Student: The target is a Rap1a immunity protein domain-containing protein from Gammaproteobacteria.

Target sequence: MNYRGWMGILSIAVLSTGWLASGNLQAAANGSDGYSLEDFDLNTADDLLDVCSLESGHPEHNIAMAFCYGFFEGATHYDDALADSGRSSDIVCNPAGVTRTQAVAAFVQYMQTNPQYGVEPPIDAIFRALVAKWPCAE

Starting minibinder: MEEKLEKLIKAFLILVGSIFFYLDILKYIKKNPDKDPKFPTDEARKELKEDKEEAEKLFEYLESKGGDDDINIYKELYKAIKRRLKR

A model of the two together, with the target as the first chain:
């Protein structure tokens, strides 16, 4: 739970000094990112972002991406159910056939340019990202 | 890891992800009734139940195949699911 907030102590200005390794968790000097197993508690959009954007070289990349794709598989199935019901106010107006890969990319890109929403619940931030990508008719 | 076992572990993780989505969307609907009060909560609850049942079966199978103590991430994720289901 506390690890979501430590991303704000990531400082790039002091990567080369040895005192960083002893005085502060400047995980950038040790190759740390924001990803940890606590991200799978999925309390915030940053937790989901860490999972969904884990680089391909990370040993847990395949595991993180499987979980990420599963989350967005649920989202796309739910969106389909809303559309099929005809009762949805359609928060997102995606075209037919949007894949979970496309939805993940939209979320990751949005969060990387809108870090102020990283503290929000994952669903809230996903709706922001999908509305930005696929707005309903003006 | 065997290719077949890896595929089953991925399938389990996909189910876990989907379960988490349905838990979160149900929480979202409950906290945001003024945004769209006509969200089909019964559809989300149905999908959640089906995913939980399937995930439990798959986890039991994976546990029975056992023996790979070096790769226990799916066990940690299953514990996370259990914690989430109790909230």
């Amino acid at each position: 739970m506390n690890y979501r907030g430590w991303m704000g102590i990531l400082s790039i200005a002091v990567l080369s000094t040895g005192w960083l390794a002893s005085g502060n968790l400047q995980a950038a000097a040790n190759g740390s990112d924001g990803y940890s197993l606590e991200d799978f508690d999925l309390n915030t959009a940053d937790d989901l972002l860490d999972v969904c954007s884990l680089e391909s070289g990370h040993p847990e990349h395949n595991i993180a991406m499987a979980f990420c794709y599963g989350f967005f598989e649920g989202a796309t199935h739910y969106d389909d159910a809303l559309a099929d019901s005809g009762r949805s106010s359609d928060i997102v107006c995606n075209p037919a056939g949007v894949t979970r890969t496309q939805a993940v990319a939209a979320f990751v890109q949005y969060m990387q340019t809108n870090p102020q929403y990283g503290v929000e619940p994952p669903i809230d931030a996903i709706f922001r990202a999908l509305v930005a990508k696929w707005p309903c008719a003006e | 890891m065997e290719e077949k076992l890896e595929k089953l572990i991925k399938a389990f993780l996909i189910l876990v992800g989907s379960i988490f989505f349905y838990l979160d969307i149900l929480k979202y609907i409950k906290k945001n009734p003024d945004k769209d009060p006509k969200f089909p909560t019964d559809e989300a609850r149905k999908e959640l139940k089906e995913d939980k049942e399937e995930a439990e079966k798959l986890f039991e199978y994976l546990e029975s195949k056992g023996g790979d103590d070096d790769i226990n991430i799916y066990k940690e994720l299953y514990k996370a699911i259990k914690r989430r289901l109790k909230r």

All the structures and binding outcomes here come from prediction, not measurement.

If we swap Leu13Met and Phe21Leu into the binder, does it hold the target any differently?

Tutor: Yes, its predicted hold is far weaker. Binder Phe21 lies against target Phe71, Gly74, Ala75, Tyr78 and Ile123. The smaller leucine picks up target Phe72 but loses Tyr78 and Ile123. Met13 adds target Phe40 and Phe67, but the pose shifts. Losing the ring is a plausible cause, though the edits come together. The starting design remains our template, the best so far.

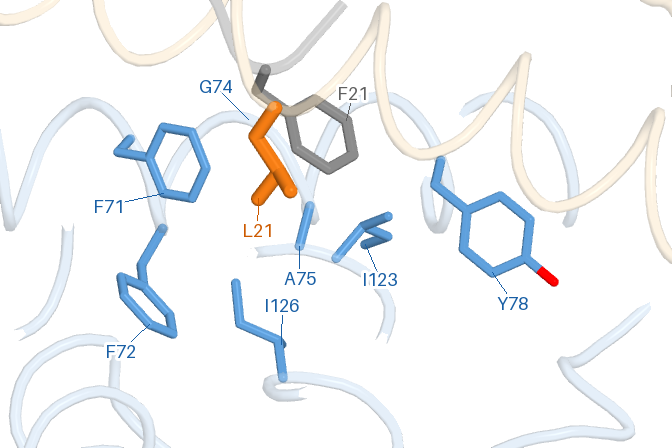
Phe21Leu near target Phe71, Tyr78 and Ile123, with the old side chain gray, the new one orange and target residues blue. Only one of the repeated predictions is pictured each time, with dashes for its possible hydrogen bonds; only those that persist from model to model count as bonds in the text.

Student: Should the variant with Gly17Leu, Asp36Glu and Leu77Phe bind worse than the template?

Tutor: Yes, far worse by prediction, with no reliable placement on the target. Binder Gly17 sits close to target Phe67, Gly70 and Phe71, where a side chain may not fit. The other edits alter Asp36, a loop residue hydrogen-bonded to target Ser89, and Leu77, which touches target Phe40.

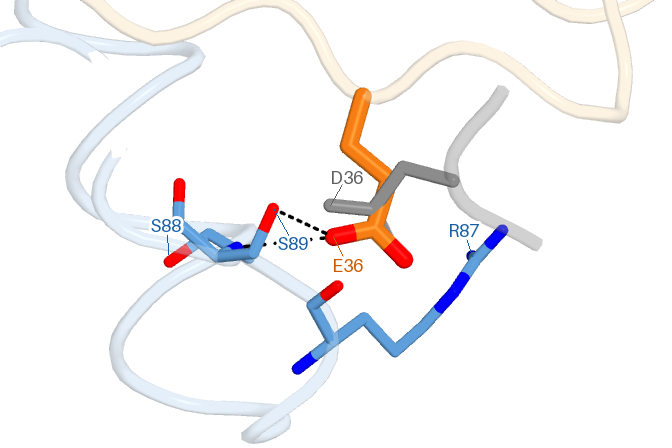
Asp36Glu beside target Arg87, Ser88 and Ser89.

Student: Imagine the template with Lys10Glu, Ile25Arg and Pro40Ala. How would its affinity compare?

Tutor: Much lower predicted affinity, and no dependable pose. Binder Ile25 meets target Tyr78 and Phe127, so arginine would bring charge into a hydrophobic patch. Alanine also trims Pro40, which rests on target Tyr78 and Leu82, while Lys10 only grazes the target. The blame could be shared.

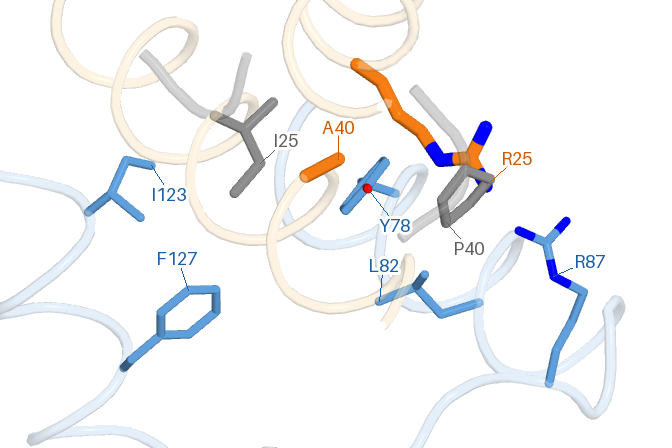
Ile25Arg and Pro40Ala, overlaid on the template's pose, near target Tyr78, Leu82 and Phe127.

Student: Weaker or stronger: the binder with Gly17Trp and Arg84Gln?

Tutor: Far weaker in the prediction, with no trustworthy placement. Binder Arg84 hydrogen-bonds to the backbone of target Asp41, which glutamine might not reach. But both variants that enlarge Gly17 lose their pose, suggesting that the first helix needs glycine to approach the target closely.

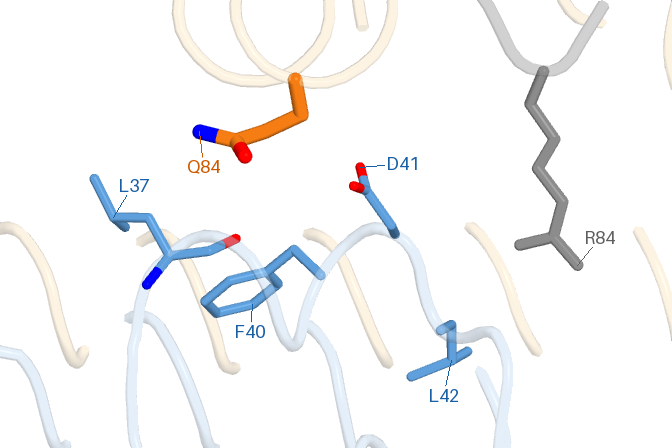
Arg84Gln, overlaid on the template's pose, near target Phe40, Asp41 and Leu42.

Student: Do Ile14Phe and Glu43Trp change the binder's hold?

Tutor: Yes, it is predicted to hold on better. Binder Ile14 touches target Ala66 and Gly70, whereas phenylalanine spreads over Tyr69, Gly70, Glu73 and Arg100. On the second helix, Glu43 meets only target Ala81, and tryptophan adds His77 and Tyr78. Both rings probably bury more surface, though neither can claim the gain alone. This becomes the template.

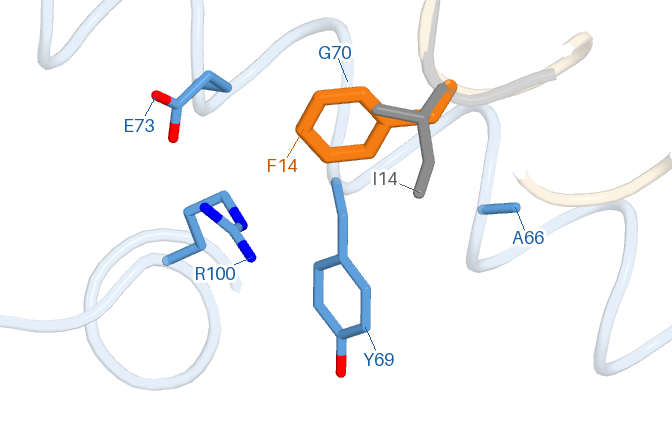
Ile14Phe among target Ala66, Tyr69, Gly70, Glu73 and Arg100.

Student: Would you expect Phe20Glu, Phe21Met and Asp36Glu to bind worse than this template?

Tutor: Yes, the prediction is far worse, and the pose is uncertain. Binder Phe20 nestles against target Leu42, Phe67 and Phe71, a hydrophobic site where a carboxylate would be costly to bury. Methionine removes the neighbouring ring, and Asp36Glu lengthens a residue now salt-bridged to target Arg87.

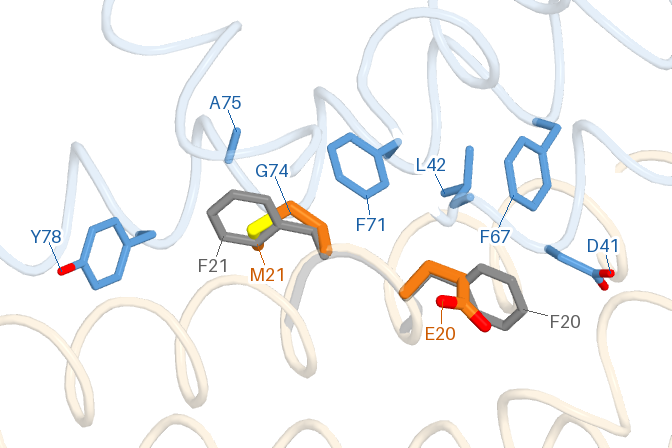
Phe20Glu and Phe21Met near target Leu42, Phe67, Phe71 and Tyr78.

Student: Suppose only Glu76Asp and Leu77Phe differ from the template. What happens to affinity?

Tutor: Predicted affinity is roughly unchanged. Neither acid at binder position 76 makes a lasting contact, and Phe77 meets target Phe40 just as leucine does. Leu77Phe therefore seems an unlikely cause of the earlier collapse alongside Gly17Leu. The template stays.

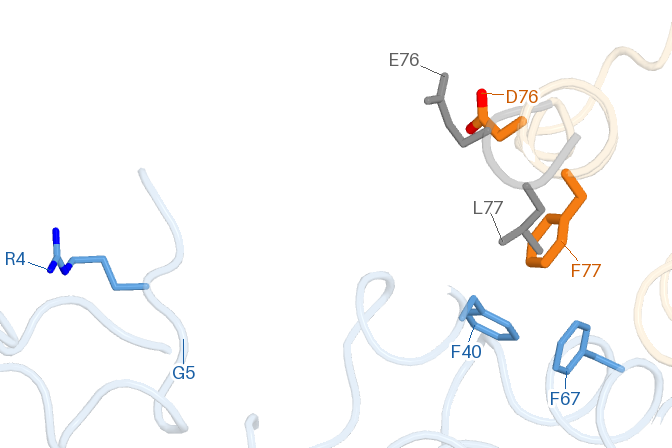
Leu77Phe and Glu76Asp, with target Phe40 and Phe67.

Student: Is the binder weaker or stronger with Trp43Ser, Ala80Trp and Arg83Tyr?

Tutor: Much weaker, as modelled. Serine gives up binder Trp43's contacts with target His77, Tyr78 and Ala81. Trp80 reaches target Leu37, Glu38 and Phe40, which alanine does not, while position 83 has no stable contact either way. The new ring apparently cannot replace the lost one, and may bring its own cost.

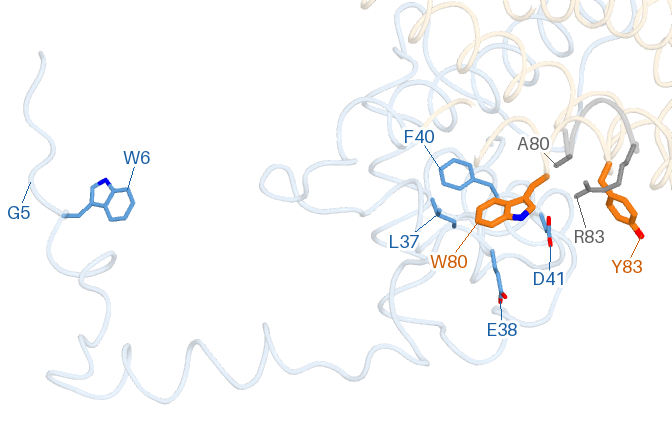
Ala80Trp and Arg83Tyr, with target Leu37, Glu38, Phe40 and Asp41.

Student: With Phe14Arg and Phe20Leu, does the grip change?

Tutor: Yes, the predicted grip weakens. Binder Arg14 touches target Ala66 and forms a salt bridge with Glu73, but leaves Tyr69 and Gly70 and brings its charge close to Arg100. Repulsion may offset the bridge. Leu20 keeps phenylalanine's partners, target Leu42, Phe67 and Phe71, though it may fill the space less well.

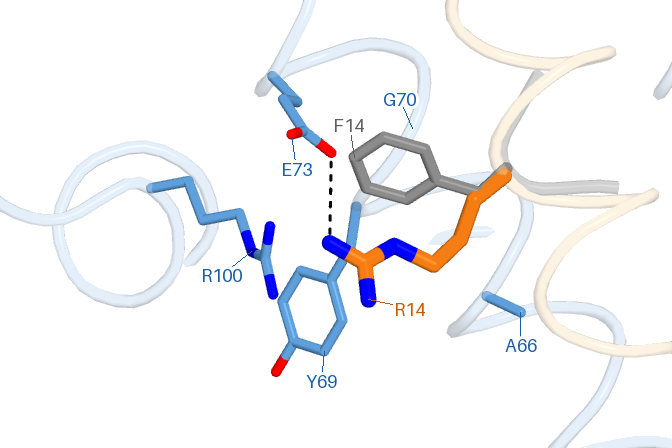
Phe14Arg near target Tyr69, Glu73 and Arg100.

Student: In deciding what to keep, should we expect worse binding from Val16Ala, Glu76Lys and Arg83Lys?

Tutor: No, this variant is predicted to bind better. Binder Lys76, on the third helix, touches target Leu37, where glutamate has no steady partner, and its charge may suit nearby target Glu38. Ala16 keeps valine's contact with target Phe67, which binder Leu77 now also reaches. Position 83 still makes no lasting contact. The credit cannot be divided, and all three edits enter the template.

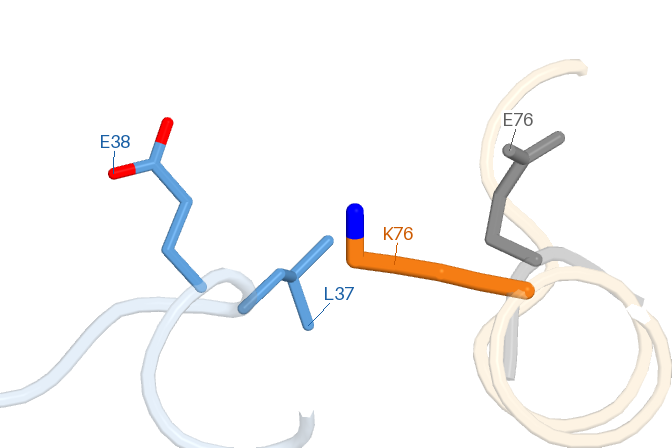
Glu76Lys near target Leu37 and Glu38, with the old binder overlaid on the new pose.

Student: How would affinity compare if that template carried Ala11Asp and Leu13Lys?

Tutor: It is computed to be far lower, with no credible pose. Binder Leu13 sits against target Ile63, Ala66 and Phe67, none of which can pair with lysine's charge. That seems the likelier problem, since Ala11 has no steady contact, although aspartate could also destabilise the helix.

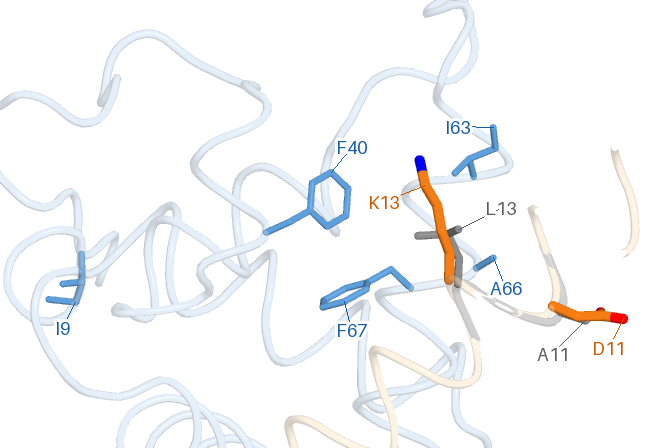
Leu13Lys and Ala11Asp, with target Ile63, Ala66 and Phe67.

Student: Leu13Met with Ile25Ala: weaker or stronger?

Tutor: Weaker, the prediction says. Binder Met13 keeps leucine's partners and adds target Phe40. Ala25 still touches target Tyr78 but loses Ile123, and binder Ile29 also parts from Tyr78. Shrinking Ile25 may loosen this patch, but methionine is not cleared, since both variants containing it fare worse.

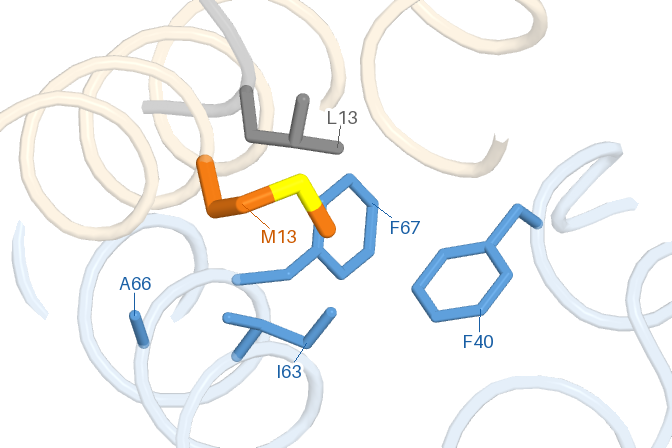
Leu13Met among target Phe40, Ile63, Ala66 and Phe67.

Student: If we put in Ile9Leu and Ala80His, does the binder hold on differently?

Tutor: Yes, it loses some predicted hold. Binder Leu9 settles against target Ile63, which isoleucine only brushes. Unlike alanine, His80 touches target Leu37, Glu38 and Phe40 and hydrogen-bonds to Asp41. Meanwhile, binder Ile73 loses target Phe40 and binder Leu77 loses Phe67. Histidine may nudge the third helix away, but the contacts do not settle it.

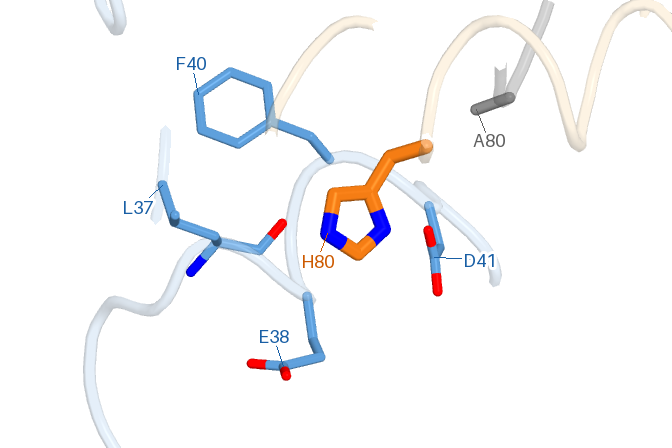
Ala80His beside target Leu37, Glu38, Phe40 and Asp41.

Student: Should Phe21Leu, Asp36Glu and Glu54Trp bind worse than the template?

Tutor: Yes, far worse by prediction, without a convincing pose. Binder Glu54 has no steady target contact, while Asp36 pairs with target Arg87, and Phe21 spans the patch from target Phe71 to Ile123. I suspect the missing ring, although every variant with Asp36Glu also loses its pose.

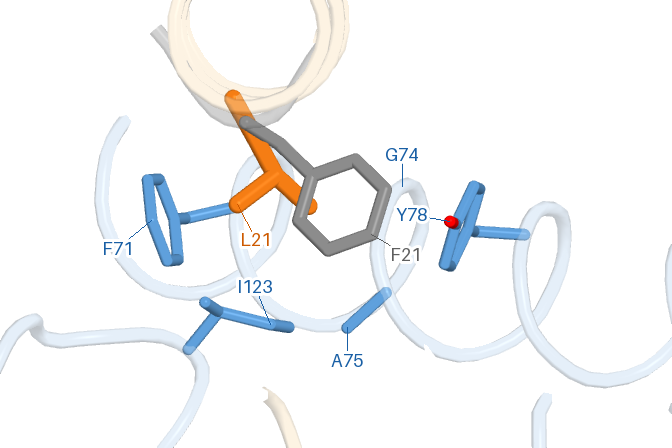
Phe21Leu near target Phe71, Gly74, Ala75, Tyr78 and Ile123.

Student: Picture Ile9Leu, Phe21Leu and Ala80His together. Where does affinity land?

Tutor: Far below the template's, as predicted. Binder Leu21 keeps target Phe71, Gly74 and Ala75 but again misses Tyr78 and Ile123. Leu9 has no steady contact, and His80 still bonds to target Asp41. Without Phe21Leu, the same pair costs less, so this comparison points to the ring itself.

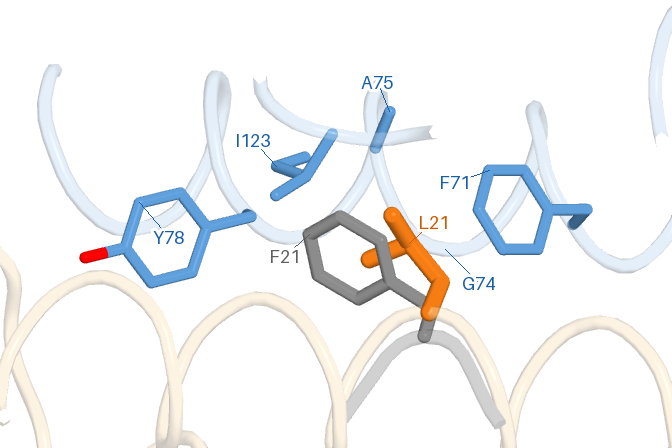
Phe21Leu, with target Phe71, Tyr78 and Ile123.

Student: Weaker or stronger with Pro40Arg and Glu47Asp?

Tutor: Weaker, as computed. Binder Arg40 keeps proline's contact with target Tyr78, adds a hydrogen bond to it and reaches Leu82. Asp47 loses glutamate's faint contact with target His77. Elsewhere, hydrogen bonds vanish between binder Ser18 and the backbone of target Gly70, and between binder Tyr22 and target His77. Proline may help shape the start of the second helix, though either edit could be responsible.

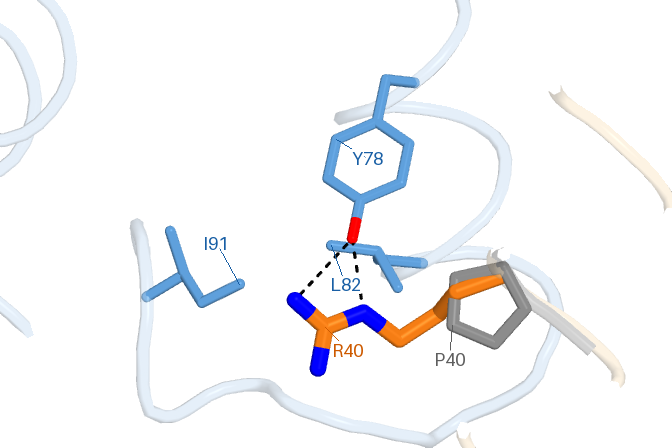
Pro40Arg near target Tyr78, Leu82 and Ile91.

Student: Which design comes out best overall?

Tutor: The one carrying Ile14Phe, Val16Ala, Glu43Trp, Glu76Lys and Arg83Lys. It is predicted to bind better than the start, with a confidently modelled interface.

Its sequence: MEEKLEKLIKAFLFLAGSIFFYLDILKYIKKNPDKDPKFPTDWARKELKEDKEEAEKLFEYLESKGGDDDINIYKKLYKAIKKRLKR

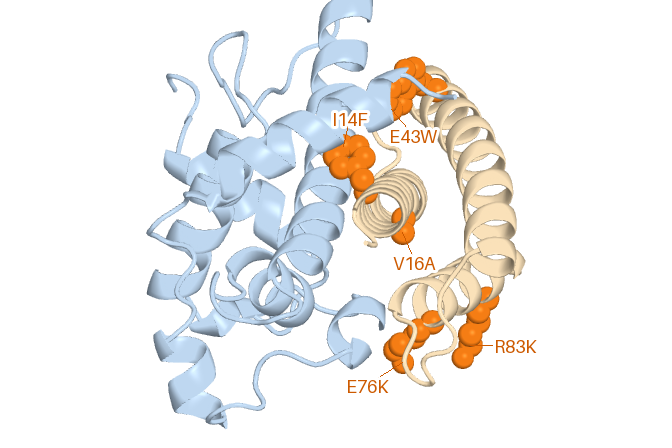
The final complex, with the target pale blue, the binder pale orange and side chains that differ from the start as orange spheres.

Student: What does this target want from a binder?

Tutor: The predictions favor a largely hydrophobic first helix lying close to the target. Binder Phe21 has the clearest support, its ring reaching from target Phe71 to Tyr78 and Ile123. Around it, they favor Leu13 and Phe20 against target Phe67, Ile25 against Tyr78 and Ile123, and glycine at 17, where room looks scarce.

Aromatic side chains are favored at binder position 14, over target Tyr69 and Gly70, and at 43, over His77 and Tyr78. Pro40 and Asp36, opposite target Tyr78 and Arg87, look worth keeping. On the third helix, leucine or phenylalanine at 77 suits target Phe40, and the best design pairs lysine at 76 with a small Ala16.

The predictions argue against charge at binder positions 13, 20 and 25, arginine at 14, bulk at 17 or 80, and shrinking Phe21, Ile25 or Trp43. Most of this is inferred from combined edits, and several variants gain a hydrogen bond or salt bridge yet fare worse, so preserving the close hydrophobic fit appears to come first.